A phenylalanine on a helix is the landmark of this site on an ImmA/IrrE family metallo-endopeptidase from Sporolactobacillus. It lies among other hydrophobic side chains, with charged residues around them. The binder is a nanobody, numbered sequentially along its chain rather than by an antibody scheme. All structures and binding effects here are computed predictions, not experimental measurements.

Target sequence: MSSRIDQIVAAHIKRFKTNDPFKIAAANNIMVKFWTFSNNEVFGIYRYERRNRFVFINRNLPISQQIFTCGHEVFHALYHTRMNTLFLSKNTLYPVGRFEREASEYSTKLLLYGISKNSDMTKESVCKEYGIPYEMQQYM

Starting nanobody: QVQLQESGGGLVQPGGSLRLSCAASGTITSDNSMGWYRQAPGKERELVASITASDYILYAESVEGRFTISRDNVKNTLYLQMNSLKPEDTAMYYCRDRSDTSWGQGTQVTVSS

A model of the two together, with the target as the first chain:
Amino acid sequence: MSSRIDQIVAAHIKRFKTNDPFKIAAANNIMVKFWTFSNNEVFGIYRYERRNRFVFINRNLPISQQIFTCGHEVFHALYHTRMNTLFLSKNTLYPVGRFEREASEYSTKLLLYGISKNSDMTKESVCKEYGIPYEMQQYM
Amino acid sequence: QVQLQESGGGLVQPGGSLRLSCAASGTITSDNSMGWYRQAPGKERELVASITASDYILYAESVEGRFTISRDNVKNTLYLQMNSLKPEDTAMYYCRDRSDTSWGQGTQVTVSS
């Protein structure tokens, strides 16, 4: 029953001994930078330039959303390496493409890995605390 | 499993400083992100400072430039230096490993003239 994304998350936890996407980025020579975007609809950007993998995170986001965005963009760096991607706010009325969904699913499952099962928090409040888009509740 | 004990809160005047400490009980937490959260009465808990396992330090906009998170590797203790305190910083402050959902008792910070 494990999805491809479940298997990747489990492998990363085993290999890197962490669910911290910033540590995973560092271990893979992915350059993480914080950037001021003209609006807060942009969460982050992944760029592949001259054989370097860059992750740019919107510095104006709440901390939890910055961390989520890091995991999202790290997945692009590792599994969509040659793509340049733009991660936008979930306020769009249109479905996101498969590549954006996979990146968000990865970040969701990574950040929630090993979370205590006796939590009193609802799925919605967990998403708010961890900066997870609400539509990712289906993967929780 | 891991118990974290917050200390260092108190009553201060606006513009004052406090240093909060977070000591881990018998467990090393250096492999995961750690954070300081605060909760004012009637408000939701918010993450105000985080130190990640890879040396990134993140601050909420409302505290950036005034608060400094740090860690003492020998004592395995997390600190929050709070300078230029404002009344809106009044809250119960908690430290936590971000992969853990349990909370300690916290330490009260009250900024009042």
């Amino acid at each position: 029953m494990s999805s491809r994304i479940d298997q990747i998350v489990a492998a990363h936890i085993k290999r890197f001994k962490t669910n911290d996407p910033f540590k995973i980025a560092a271990a893979n020579n992915i350059m993480v930078k914080f950037w001021t975007f003209s609006n807060n609809e942009v969460f982050g950007i992944y760029r592949y330039e001259r054989r370097n993998r860059f992750v740019f995170i919107n510095r104006n986001l709440p901390i939890s959303q910055q961390i989520f965005t890091c995991g999202h963009e790290v997945f692009h760096a590792l599994y969509h390496t040659r793509m340049n991607t733009l991660f936008l706010s979930k306020n769009t009325l249109y479905p996101v493409g498969r590549f954006e969904r996979e990146a968000s699913e990865y970040s969701t499952k990574l950040l929630l890995y090993g979370i205590s099962k006796n939590s009193d928090m609802t799925k919605e409040s967990v998403c708010k605390e961890y900066g997870i888009p609400y539509e990712m509740q289906q993967y929780m | 499993q891991v118990q974290l004990q917050e200390s260092g809160g108190g009553l201060v005047q606006p513009g004052g400083s406090l240093r909060l400490s977070c000591a881990a009980s018998g467990t090393i937490t250096s492999d995961n992100s750690m954070g300081w959260y605060r909760q004012a009465p009637g408000k939701e808990r918010e993450l105000v400072a985080s130190i990640t396992a890879s040396d990134y330090i993140l601050y909420a906009e409302s505290v950036e430039g005034r608060f400094t998170i740090s860690r003492d590797n020998v004592k395995n203790t997390l600190y929050l230096q709070m300078n230029s305190l404002k009344p809106e910083d009044t809250a119960m402050y908690y430290c936590r490993d971000r992969s853990d959902t349990s909370w300690g008792q916290g330490t009260q910070v009250t900024v009042s003239s």

Each round makes one swap in the parent sequence, the best design up to that point, and is compared with it.

## Round 1: Arg98→Ser

Arg98, in the binder's CDR3, lies against target Ile67 and hydrogen-bonds through its backbone to target Tyr130. With serine, the design is predicted to bind far worse. The model finds no reliable placement for it, perhaps because so short a side chain cannot brace the loop against Ile67.

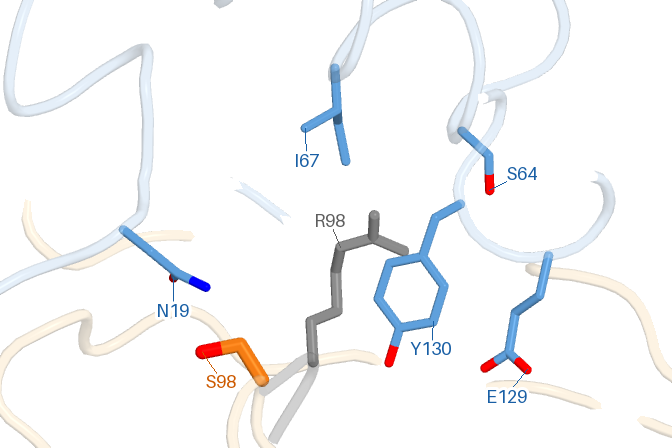
Arg98→Ser overlaid on the parent's pose near target Ile67 and Tyr130, with the old side chain gray, the new one orange and target residues blue. Dashes in these pictures mark polar contacts in a single prediction; the text counts only contacts that most of the models share.

## Round 2: Ser99→Ala

The neighbouring CDR3 residue, Ser99, only grazes target Ile115. The alanine variant scores below the parent sequence. Ala99 brushes target Gly114, Ile115 and Ser116, while binder Thr52 gains contact with target Asp20 and binder Tyr56 loses its hydrogen bond to the backbone of target Val32. These small shifts offer no clear explanation.

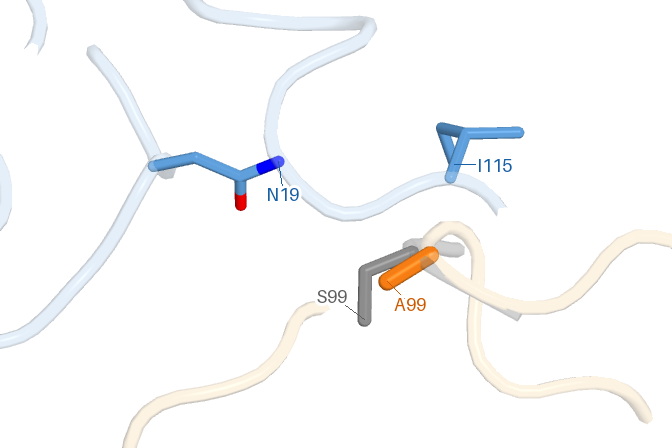
Ser99→Ala with target Asn19 and Ile115.

## Round 3: Leu58→Ile

Leu58, in CDR2, nestles among target Phe22, Phe34, Ile63 and Ile67. The modelled interface deteriorates sharply with isoleucine, leaving no trustworthy pose. Isoleucine is as large and as hydrophobic as leucine but branches closer to the backbone, which suggests that shape matters in this cluster.

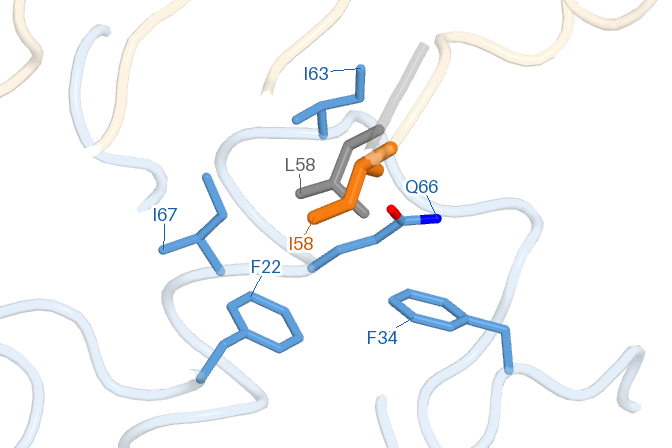
Leu58→Ile with target Phe22, Phe34, Ile63 and Ile67.

## Round 4: Arg96→Phe

CDR3's Arg96 forms a salt bridge with target Glu129. Phenylalanine makes the design much less likely to bind, by the model, and its position on the target becomes uncertain. A neutral ring cannot pair with a carboxylate, so the missing charge is a plausible cause.

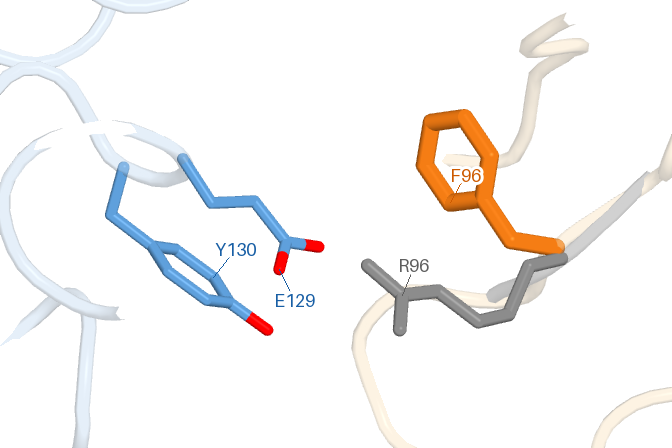
Arg96→Phe overlaid on the parent's pose, beside target Glu129 and Tyr130.

## Round 5: Leu58→Trp

This swap puts the largest aromatic side chain where leucine meets target Phe22, Phe34, Ile63 and Ile67. The result is far inferior by the score. No dependable complex emerges; the indole is probably too bulky for the space.

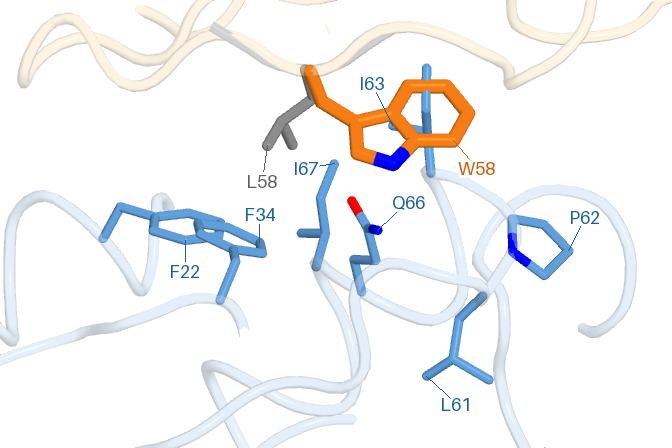
Leu58→Trp overlaid on the parent's pose, among target Phe22, Phe34, Ile63 and Ile67.

## Round 6: Leu58→Phe

A smaller ring now replaces the leucine that touches the target's paired phenylalanines and isoleucines. Predicted binding is much worse, and the model cannot settle on an arrangement. Together with isoleucine and tryptophan, this implies that hydrophobicity alone is not enough here.

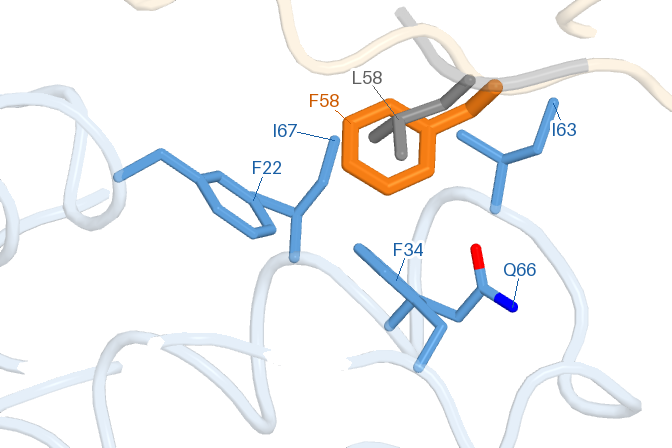
Leu58→Phe with target Phe22, Phe34, Ile63 and Ile67.

## Round 7: Ser50→Asn

Ser50, in CDR2, makes only glancing contact with target Ile63. With asparagine the modelled interface improves, and the swap enters the parent sequence. Asn50 lightly touches both Ile63 and Ile67 of the target. It may fill a little spare room, though such faint contacts leave the reason uncertain.

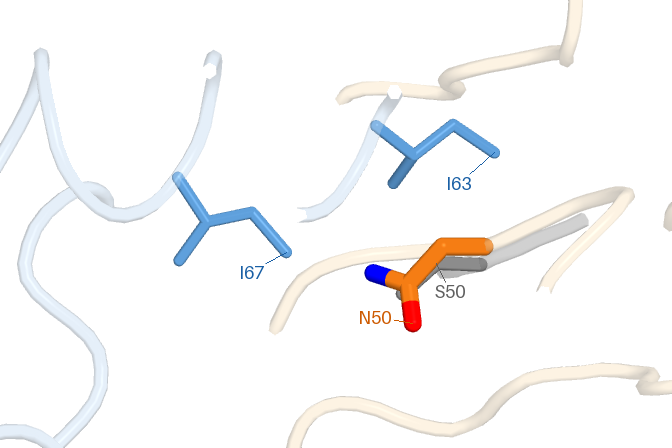
Ser50→Asn with target Ile63 and Ile67.

## Round 8: Ser30→Arg

CDR1's Ser30 just reaches target Lys23. The arginine variant scores about level with the parent sequence and is not kept. Arg30 has no persistent partner on the target, consistent with a position outside the main interface. Elsewhere, binder Tyr37 gains a hydrogen bond to target Glu129, binder Thr52 meets target Asp20, and binder Glu64 forms a salt bridge with target Arg59, all without net benefit.

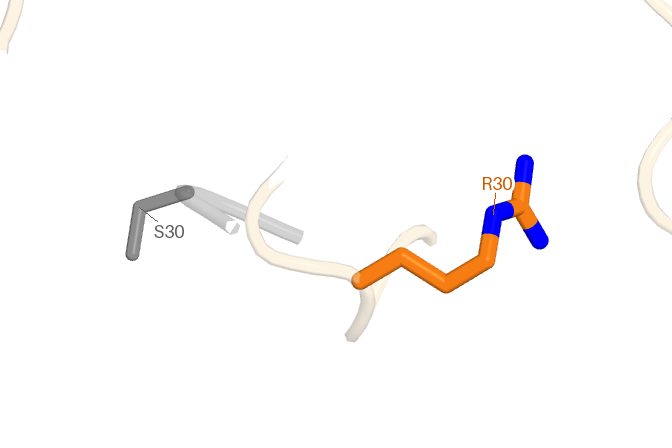
Ser30→Arg with the old binder overlaid on the new pose and no target residue near enough to draw.

## Round 9: Arg98→Lys

In the current parent sequence, Arg98 hydrogen-bonds to target Ser64, rests against target Ile67 and Tyr130, and keeps its backbone bond to Tyr130. Lysine scores far below it and yields no convincing pose. Since the positive charge is preserved, arginine's reach and its flat, hydrogen-bonding guanidinium group are likely what count.

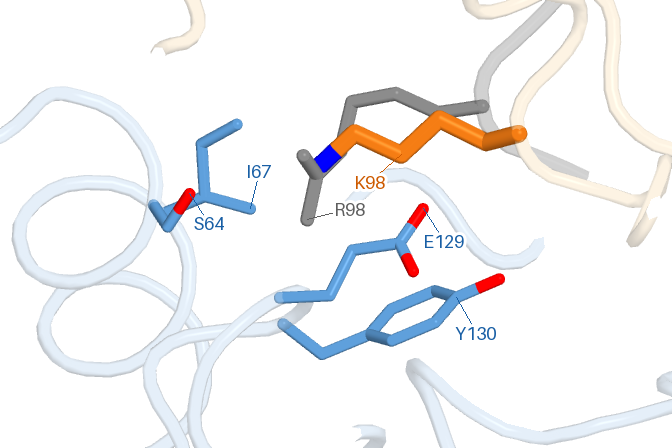
Arg98→Lys with target Ser64, Ile67, Glu129 and Tyr130.

## Round 10: Leu58→Phe

This swap returns with Asn50 in place and Leu58 still touching target Phe22, Phe34, Ile63 and Ile67. By the model, the variant is again far less likely to bind. Its placement stays unresolved, so Asn50 apparently does nothing to accommodate the ring.

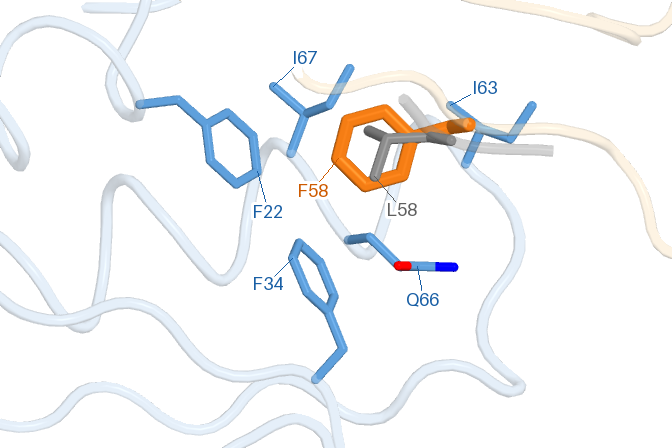
Leu58→Phe in the Asn50 design, with target Phe22, Phe34, Ile63 and Ile67.

## Round 11: Arg98→Leu

A purely hydrophobic side chain replaces the arginine that spans target Ser64, Ile67 and Tyr130. The modelled interface deteriorates severely, and no reliable docking remains. Leucine could suit Ile67 chemically, but it is shorter and has no polar tip, so it probably supplies only part of what arginine does.

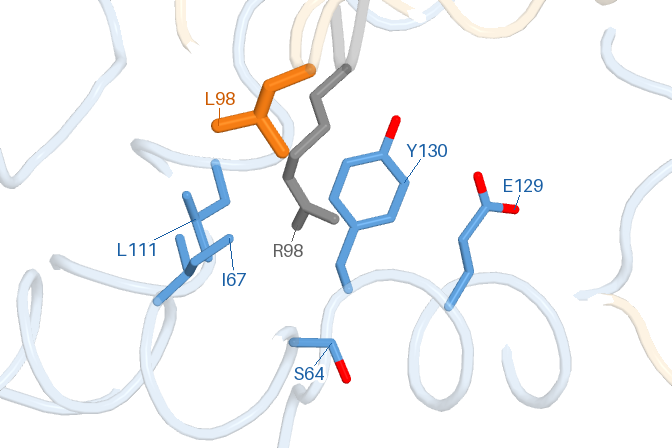
Arg98→Leu with target Ser64, Ile67, Leu111 and Tyr130.

## Round 12: Tyr56→Ile

Tyr56, in CDR2, leans on target Phe22 and Phe34. The isoleucine design is superior by the score and becomes the parent sequence. Ile56 touches the same two rings, so the gain involves no new partner. A compact aliphatic group may simply sit more snugly against them.

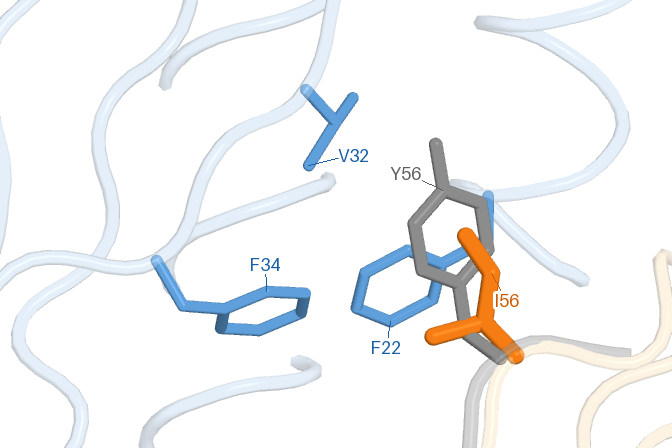
Tyr56→Ile with target Phe22, Val32 and Phe34.

## Round 13: Ser54→Val

At this stage, CDR2's Ser54 contacts target Lys23. Valine is predicted to bind better and is carried forward. Val54 reaches target Phe22 as well as Lys23, although binder Thr101 loses contact with target Met121. Its methyl groups probably suit the ring and the lysine's hydrocarbon stem better than a hydroxyl does.

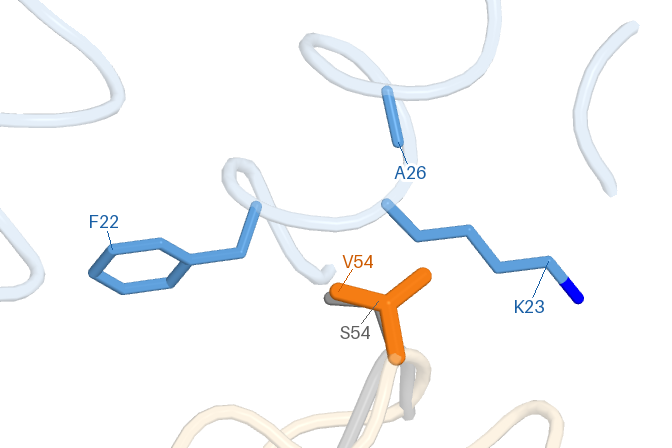
Ser54→Val with target Phe22, Lys23 and Ala26.

## Round 14: Thr52→Arg

Thr52, also in CDR2, sits against target Phe22. Arginine proves greatly inferior by the score, with no credible bound arrangement. A long, charged side chain probably crowds the close packing around that ring.

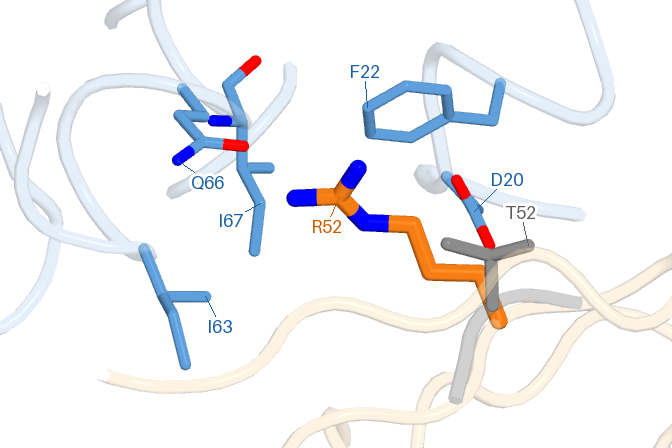
Thr52→Arg overlaid on the parent's pose, near target Asp20, Phe22, Ile63 and Ile67.

## Round 15: Arg98→Gln

Here Arg98 lies along target Ile67 and Tyr130, with its backbone bonded to the latter. Glutamine scores below the parent sequence, though the drop is milder than for the other swaps at this position. Gln98 gives up those contacts and merely skims target Asn19 and Ile115, while binder Asp31 loses its salt bridge with target Lys23. Losing even the backbone bond suggests that arginine's side chain holds the loop in place.

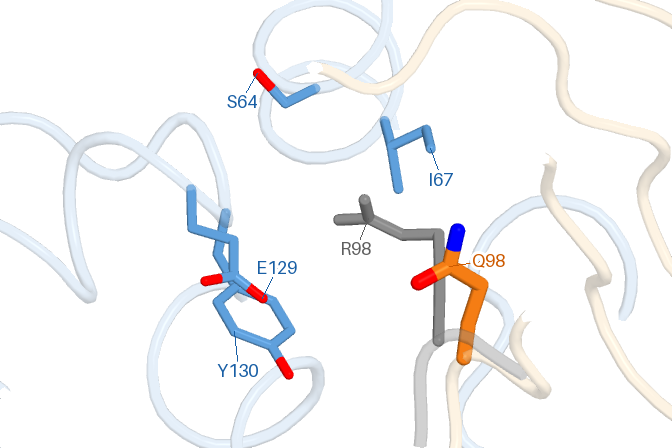
Arg98→Gln with target Ser64, Ile67, Glu129 and Tyr130.

## The resulting design

The best design comes from round 13 and combines Ser50→Asn, Tyr56→Ile and Ser54→Val, all in CDR2. It scores far above the starting nanobody, and its interface is predicted with confidence.

Final nanobody: QVQLQESGGGLVQPGGSLRLSCAASGTITSDNSMGWYRQAPGKERELVANITAVDIILYAESVEGRFTISRDNVKNTLYLQMNSLKPEDTAMYYCRDRSDTSWGQGTQVTVSS

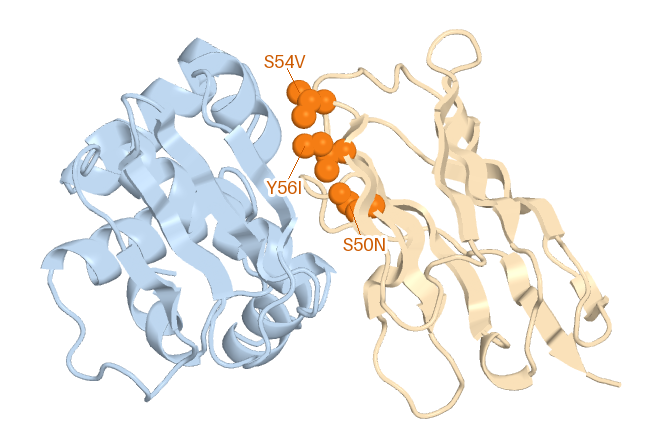
The final complex, with the target pale blue, the binder pale orange and side chains that differ from the start as orange spheres.

## What this target wants

The predictions favor compact, largely aliphatic CDR2 side chains around the target's Phe22: threonine at 52, valine at 54, isoleucine at 56 and leucine at 58, where the binder also meets target Phe34, Ile63 and Ile67. Asparagine is preferred to serine at binder position 50. In CDR3, they favor Arg96 paired with target Glu129, and Arg98 against target Ile67 and Tyr130.

Salt bridges from binder Asp31 and Glu44 to target Lys23 and Lys128, respectively, flank this core, and binder Ala53 lies against target Asp20 and Lys23; these positions are untested. Binder position 30 appears indifferent to serine or arginine.

The model argues against isoleucine or aromatic rings at binder position 58, arginine at 52, phenylalanine at 96 and alanine at 99. It also disfavors every tested replacement of Arg98, even lysine.